A binder for this site on SecB, a preprotein translocase subunit from Bifidobacterium, has to grip a largely polar surface. Its strands and adjoining loop offer threonines, backbone groups and several carboxylates, with basic residues scattered among them, and water competes for all of these.

Target sequence: MAKRIIQMGLISSHSTYDSDVLELSNAEFDVSVRQGVTEMKGQRWPLELELNLVIREKMDVSKKESMETAFEVTMRYRLELDDNEITTDALKKDVYAATWPYCRKDINAMFFLYQLPSPLLPFSIG

Starting nanobody: QLQLVESGGGLVQAGGSLRLSCTASGFGLTMGWFRQGPGKEREFVASINVYSGKPYYADSVKGRFTISRDNAKNTLYLQMNSLKSEDTAVYYCAATDRPRSPKPEKYDYWGKGTRVTVSS

Predicted starting complex, target first:
């Protein structure tokens, strides 16, 4: 059963960008996303979600170490779902799927604040 | 001004280990290590995102070196294992508010460096 968000609140975000990399005229970009969710026993919010997103130039260079990063963000959220069980990897993946559209919206807002064109982020992860 | 002070360099035999430290008076979003061998340009070694803890490594050191940070001590570490003569260099701590980059010119703050010599 898909999880539904009851409450979701951004605690913190830390982002940075490199306009020189973003302005490469013929560059293609890869998006990497890492997510984690933990139980917050004894807290007002039952869960905490962390999301790390990196946008970097696509790897058509022979060595990975020469690849430039265009944008990085680390985001943390207080979270409550209608089903807060996260005891298996499959249940955690349900959390990531339910929350991703809201994380994507927040990342797009950061690009707006930086006066950058909206990134092409997927509608769903997975 | 952000001040970076490296320590822990020295002479070590090939195959040995050494741990470098960098004490910072503040931080950037990205902190890292570069090195400069004799007659060479500074090259990227490793970096870490201060908030995510995500590390990046040059291919030449991947699997041998580990970057880490102690938030309580505001100290950056580079654990160097299985050292080779090619690792002989002056190692520099660096910081920037930009995303990680292999290019030294993207980093705004630099330490004075600490010398590592690996003997065969």
């Amino acid at each position: 059963m898909a999880k539904r968000i009851i409450q979701m609140g951004l605690i913190s975000s830390h982002s940075t960008y490199d306009s020189d990399v973003l302005e490469l005229s013929n560059a293609e970009f890869d998006v990497s996303v890492r997510q984690g969710v933990t139980e917050m026993k004894g807290q007002r919010w039952p869960l905490e979600l962390e999301l790390n997103l990196v946008i970097r130039e696509k790897m058509d260079v022979s060595k990975k170490e020469s690849m430039e990063t265009a944008f990085e963000v680390t985001m943390r959220y207080r979270l409550e779902l209608d089903d807060n069980e996260i005891t298996t990897d499959a249940l955690k993946k349900d959390v990531y799927a339910a929350t991703w559209p809201y994380c994507r919206k927040d990342i797009n807002a950061m690009f707006f604040l930086y006066q950058l064109p909206s990134p092409l982020l997927p509608f769903s992860i997975g | 001004q952000l001040q970076l002070v490296e320590s822990g360099g020295g002479l070590v035999q090939a195959g040995g280990s050494l741990r470098l430290s960098c004490t910072a008076s503040g931080f950037g979003l990205t902190m890292g290590w570069f090195r400069q061998g004799p007659g060479k340009e500074r090259e990227f070694v490793a970096s870490i995102n201060v908030y995510s803890g995500k590390p990046y490594y040059a291919d030449s050191v991947k699997g041998r070196f580990t970057i880490s940070r102690d938030n309580a001590k505001n100290t950056l570490y580079l654990q160097m294992n299985s050292l080779k003569s090619e690792d002989t260099a002056v190692y520099y701590c660096a910081a920037t508010d930009r995303p990680r980059s292999p290019k030294p010119e993207k980093y705004d703050y630099w330490g004075k460096g600490t010398r590592v010599t690996v003997s065969s």

The structures were computed rather than measured, so every effect on binding should be read as a prediction. Residues are numbered sequentially along each chain, without an antibody scheme. Each mutant carried edits to the binder and was compared with the current lead, initially the starting nanobody.

## Mutant 1: P99N+P102Y

In the P99N+P102Y mutant, the binder's predicted hold was far weaker. P99 had rested against target T16, Y17, D18 and T69, and P102 against target E65 and S66; now the binder could not be placed reliably. Losing two prolines may have loosened the loop, but their effects could not be separated.

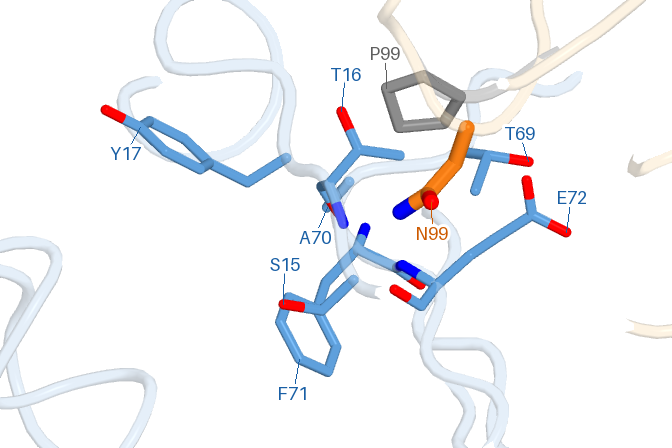
P99N overlaid on the earlier pose near target T16, Y17 and T69, with the old side chain gray, the new one orange and target residues blue. Only one of the repeated predictions is pictured each time, with dashes for its possible hydrogen bonds; some don't hold up in repeat predictions, and the text doesn't count them.

## Mutant 2: L29H

The takeaway for L29H was that predicted binding deteriorated sharply. Leucine had lain against target T16, whereas the more polar histidine yielded no trustworthy complex, leaving the cause unclear.

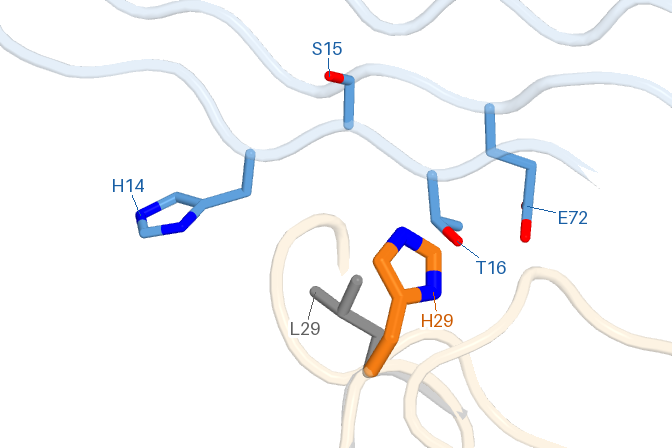
L29H overlaid on the earlier pose near target S15, T16 and E72.

## Mutant 3: R100F

R100F brought a gain in modelled complex formation and became the current lead. Arginine had hydrogen-bonded to the backbone of target M67; phenylalanine instead paired its own backbone with that of target T69. A ring cannot make that bond, so it probably helped by reseating the loop.

Binder D59 traded a backbone hydrogen bond with target E65 for a salt bridge to target K64. Binder K106 switched a bridge from target D20 to E68, against which binder S101 also settled.

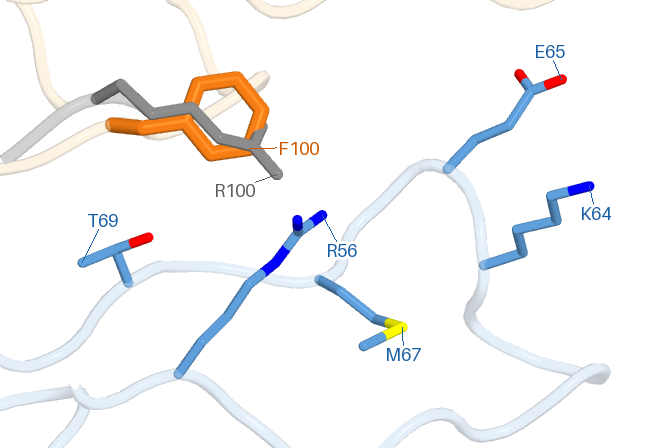
R100F with target R56, M67 and T69.

## Mutant 4: F100L

The binder with F100L was a far weaker predicted hit than the current lead. Phenylalanine had supported the backbone bond to target T69, but leucine left no dependable arrangement. Hydrophobicity alone was apparently insufficient here.

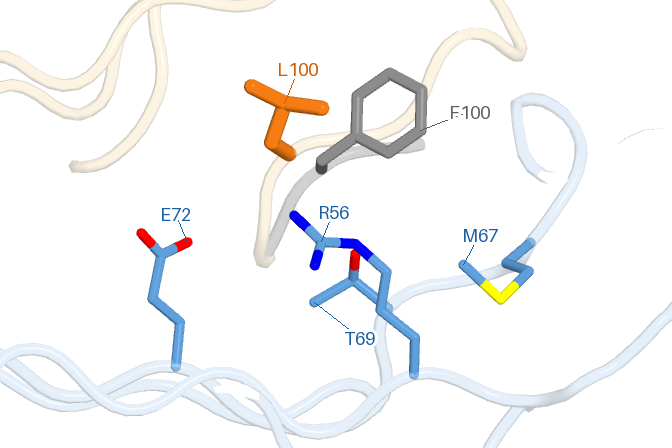
F100L with target R56, M67 and T69.

## Mutant 5: L29A+F100K

L29A+F100K led to a loss of predicted affinity. A29 still met target T16, but K100 only grazed target T69 and E72, without the backbone bond. Binder D59 lost its bridge to target K64, S101 its packing against target E68, and K106 swung back from target E68 to D20. This reversal suggested position 100 as the cause, though L29A may have contributed.

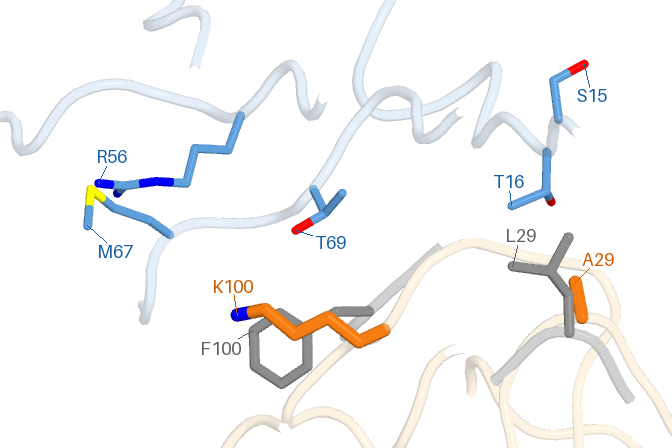
L29A+F100K with target T16, R56 and T69.

## Mutant 6: K106D

With K106D, the binder's expected hold was much weaker. Lysine had formed salt bridges with target D18 and E68, and aspartate gave no credible complex. Placing a carboxylate beside two others probably turned attraction into repulsion.

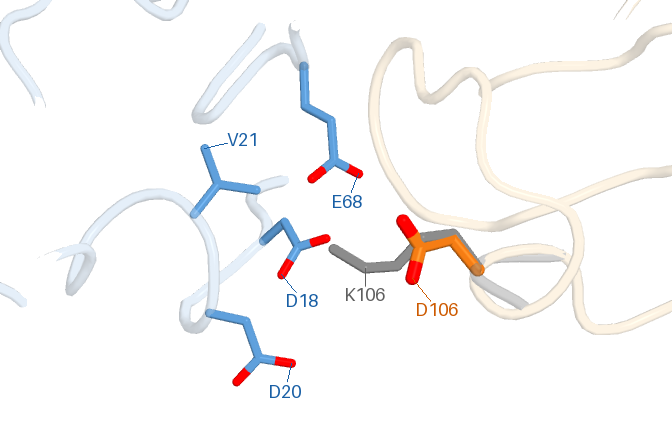
K106D overlaid on the earlier pose near target D18, D20 and E68.

## Mutant 7: D97H+K106Y

For D97H+K106Y, computed binding deteriorated severely. The current lead had a backbone hydrogen bond from D97 to target T16, plus the K106 bridges; this mutant had no reliable placement. Losing the positive charge was a plausible cause, but D97H was not tested alone.

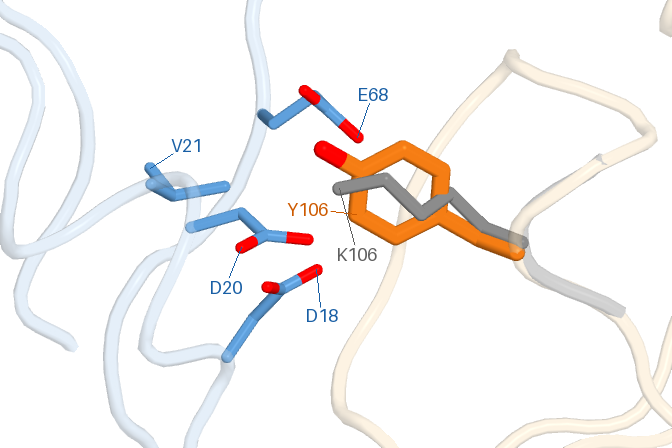
K106Y overlaid on the earlier pose near target D18, D20 and E68.

## Mutant 8: Y51N

The consequence of Y51N was a large loss in predicted complex formation. Both residues touched target H14, so the contacts alone did not explain it. A small amide may be a poor substitute for a broad aromatic face against histidine.

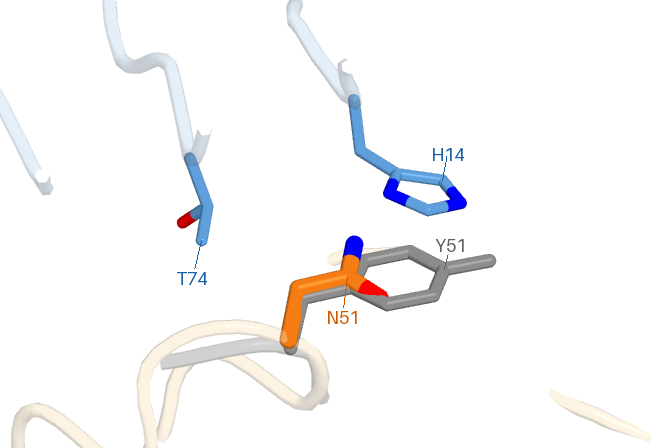
Y51N with target H14 and T74.

## Mutant 9: R98N

The R98N binder was predicted to be a much weaker hit. Arginine had only brushed target T16, Y17 and D18, yet asparagine left the binding arrangement uncertain. A long, positive side chain near that aspartate may have mattered more than such light contact suggested.

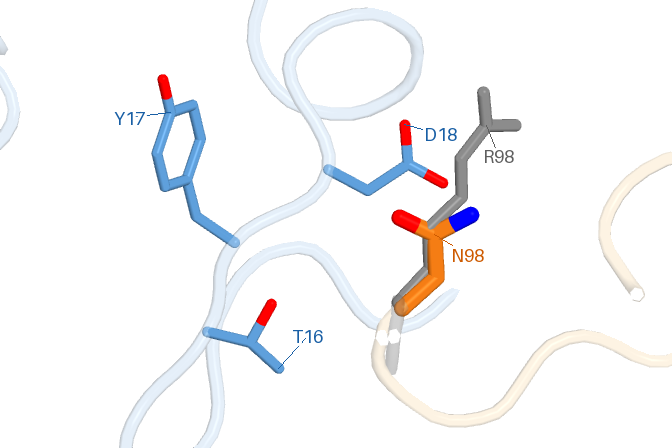
R98N with target T16, Y17 and D18.

## Mutant 10: K54D

K54D produced a predicted affinity gain and joined R100F in the current lead. Lysine had sat near the like charge of target R34, whereas aspartate formed a salt bridge with it, the likeliest source of the benefit. Binder Y51, P99 and F100 gained packing against target T74, E72 and T69, respectively. Binder N49 lost its packing against target E72, and D59 its bridge to target K64.

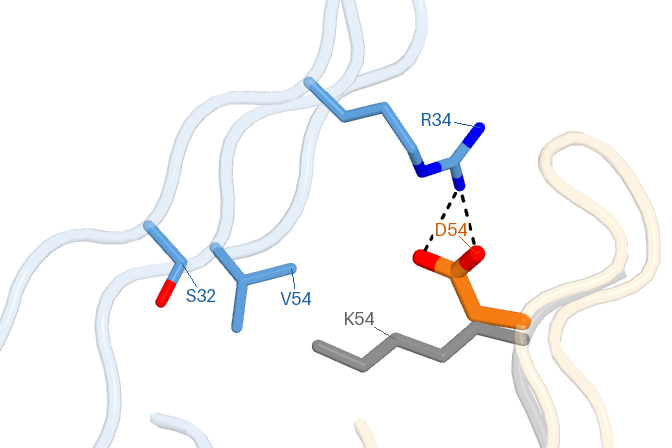
K54D with target S32, R34 and V54.

## Mutant 11: L29H+R98K

In the L29H+R98K mutant, the modelled hold was stronger, and both edits were carried forward. H29 kept leucine's contact with target T16 and added S15 and E72, while K98 lay against target D18, which arginine had merely skimmed.

L29H alone had fared very badly in the starting nanobody. Its effect therefore seemed to depend on context, whether supplied by R98K, R100F or K54D, and neither new edit could take sole credit.

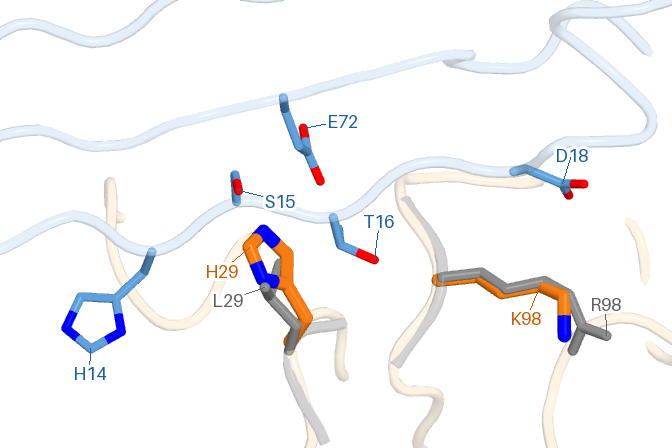
L29H+R98K with target S15, T16, D18 and E72.

## Mutant 12: Y56F

The takeaway for Y56F was that predicted binding held roughly steady. Tyrosine had lightly touched target V54, R56, T69 and E72, while phenylalanine leaned on R56. The hydroxyl appeared dispensable, but the current lead kept Y56.

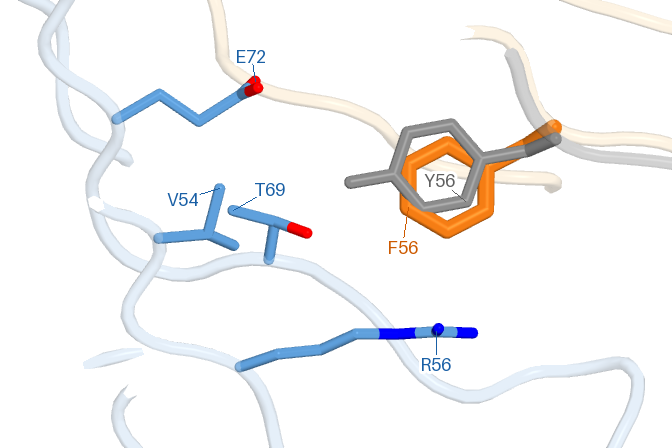
Y56F with target V54, R56, T69 and E72.

## Mutant 13: P99V

P99V caused a large loss in computed complex formation. Valine kept most of proline's neighbors, exchanging target D18 for F71. However, binder F100 lost its backbone bond to target T69, and K98 and H29 lost their packing against target D18 and S15, respectively.

New hydrogen bonds from binder Y56 to target R56 and E72, and a bridge from K106 to target D20, did not compensate. Proline's constrained backbone may have held the surrounding loop in register.

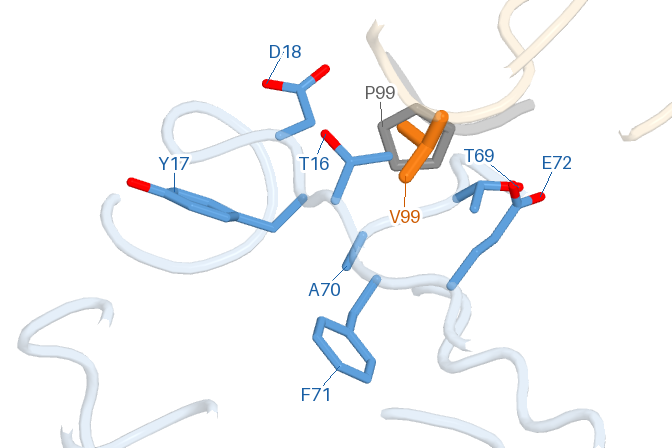
P99V with target T16, Y17, T69 and F71.

## Mutant 14: P99F

The binder with P99F was a far weaker hit in prediction. Proline had nestled among target T16, Y17, D18, T69 and E72, but phenylalanine produced no convincing complex. Extra bulk, a freer backbone or both could have been responsible.

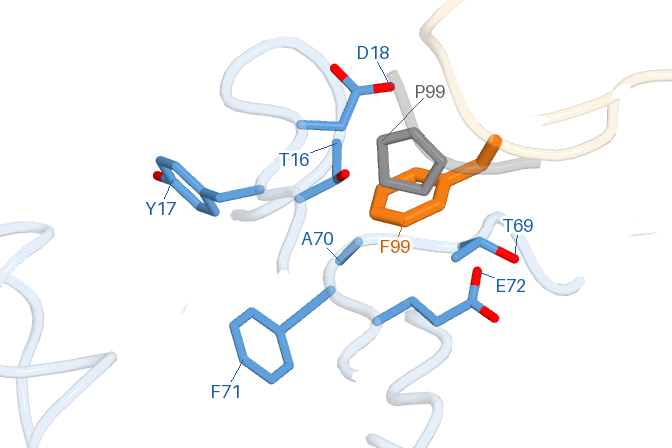
P99F with target T16, Y17, T69 and E72.

## Mutant 15: K98Y

K98Y lowered predicted affinity. Tyrosine rested against target D18 just as lysine had, so the difference probably lay in charge: a neutral ring can touch a carboxylate without offering the same attraction.

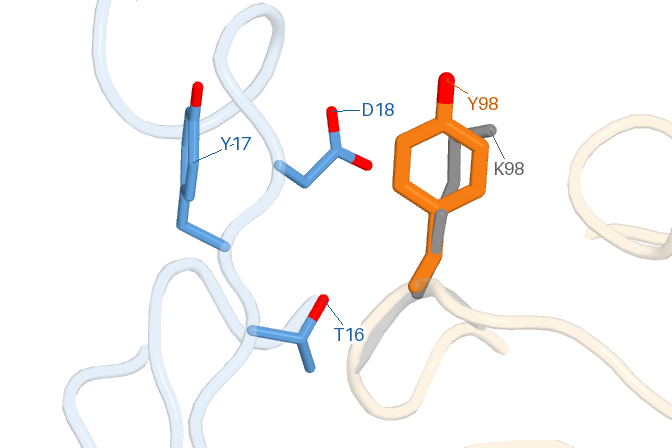
K98Y with target T16, Y17 and D18.

## Mutant 16: D97L

With D97L, the binder's expected hold was essentially unchanged, and the current lead retained D97. The backbone hydrogen bond to target T16 survived, although binder K98 lost its packing against target D18. A main-chain contact can persist through a side-chain swap, which may explain the tolerance.

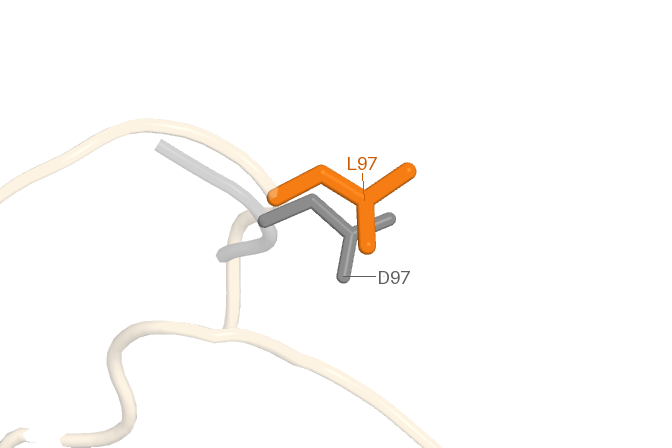
D97L, with no target residue close enough to be drawn.

## Mutant 17: Y51L

For Y51L, modelled binding deteriorated steeply. Leucine stayed against target H14 but lost target T74, and binder H29 lost target S15. Together with Y51N, this suggested that the position needed tyrosine's reach or flat ring.

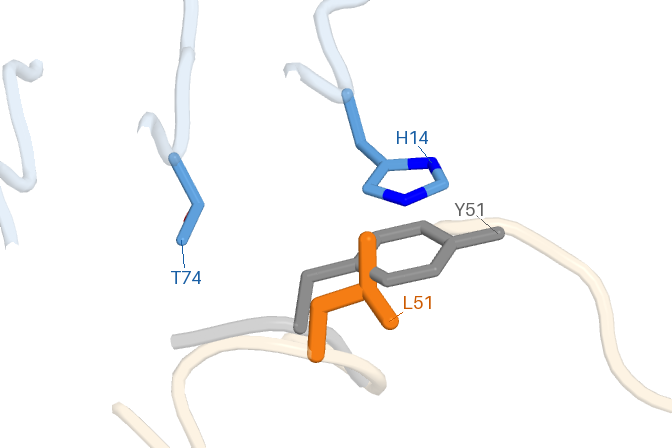
Y51L with target H14 and T74.

## Mutant 18: P99H

P99H meant a large loss in predicted complex formation. Proline's contacts with target T16 to D18, T69 and E72 gave way to an unresolved binding arrangement. As with valine and phenylalanine, the loop probably missed proline's compact, rigid shape.

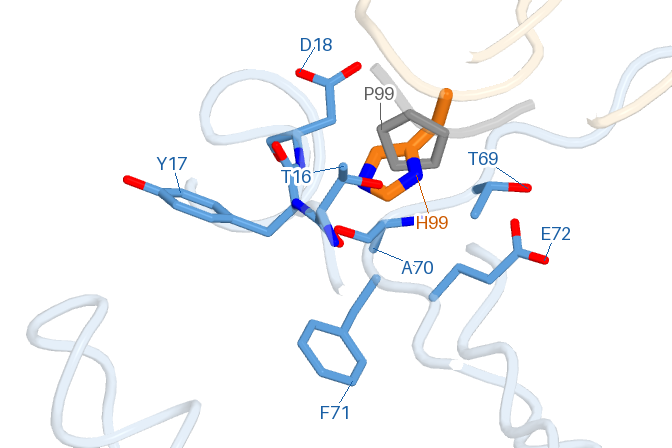
P99H with target T16, Y17, D18 and T69.

## What the predictions favor

The best design was mutant 11, carrying L29H+K54D+R98K+R100F. It had a confidently modelled interface and was predicted to bind far better than the start.

Final sequence: QLQLVESGGGLVQAGGSLRLSCTASGFGHTMGWFRQGPGKEREFVASINVYSGDPYYADSVKGRFTISRDNAKNTLYLQMNSLKSEDTAVYYCAATDKPFSPKPEKYDYWGKGTRVTVSS

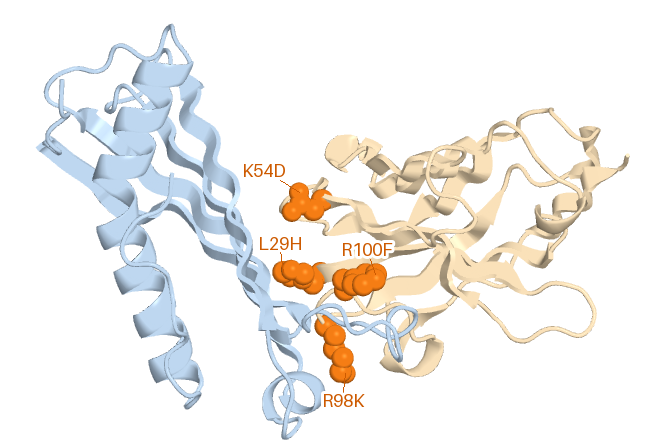
The final complex, with the target pale blue, the binder pale orange and side chains that differ from the start as orange spheres.

The predictions favor a binder loop that fits closely against target T16 to D18 and T69. Proline suits position 99, and phenylalanine suits 100, where it finally lay against target R56 while bonding backbone to backbone with target T69. Outside that loop, tyrosine is preferred at 51, spanning target H14 and T74. Histidine at 29 is supported only alongside the other retained edits.

Charges are best matched locally: aspartate at binder position 54 for target R34, a long cation at 98 near target D18, and lysine at 106 for target D18 and E68. Binder K103 also bridged to target E68 but was never varied. Positions 56 and 97 tolerated phenylalanine and leucine, respectively. The edits to avoid are those that replace P99, shrink Y51, put leucine at 100 or remove the positive charge at 98 or 106.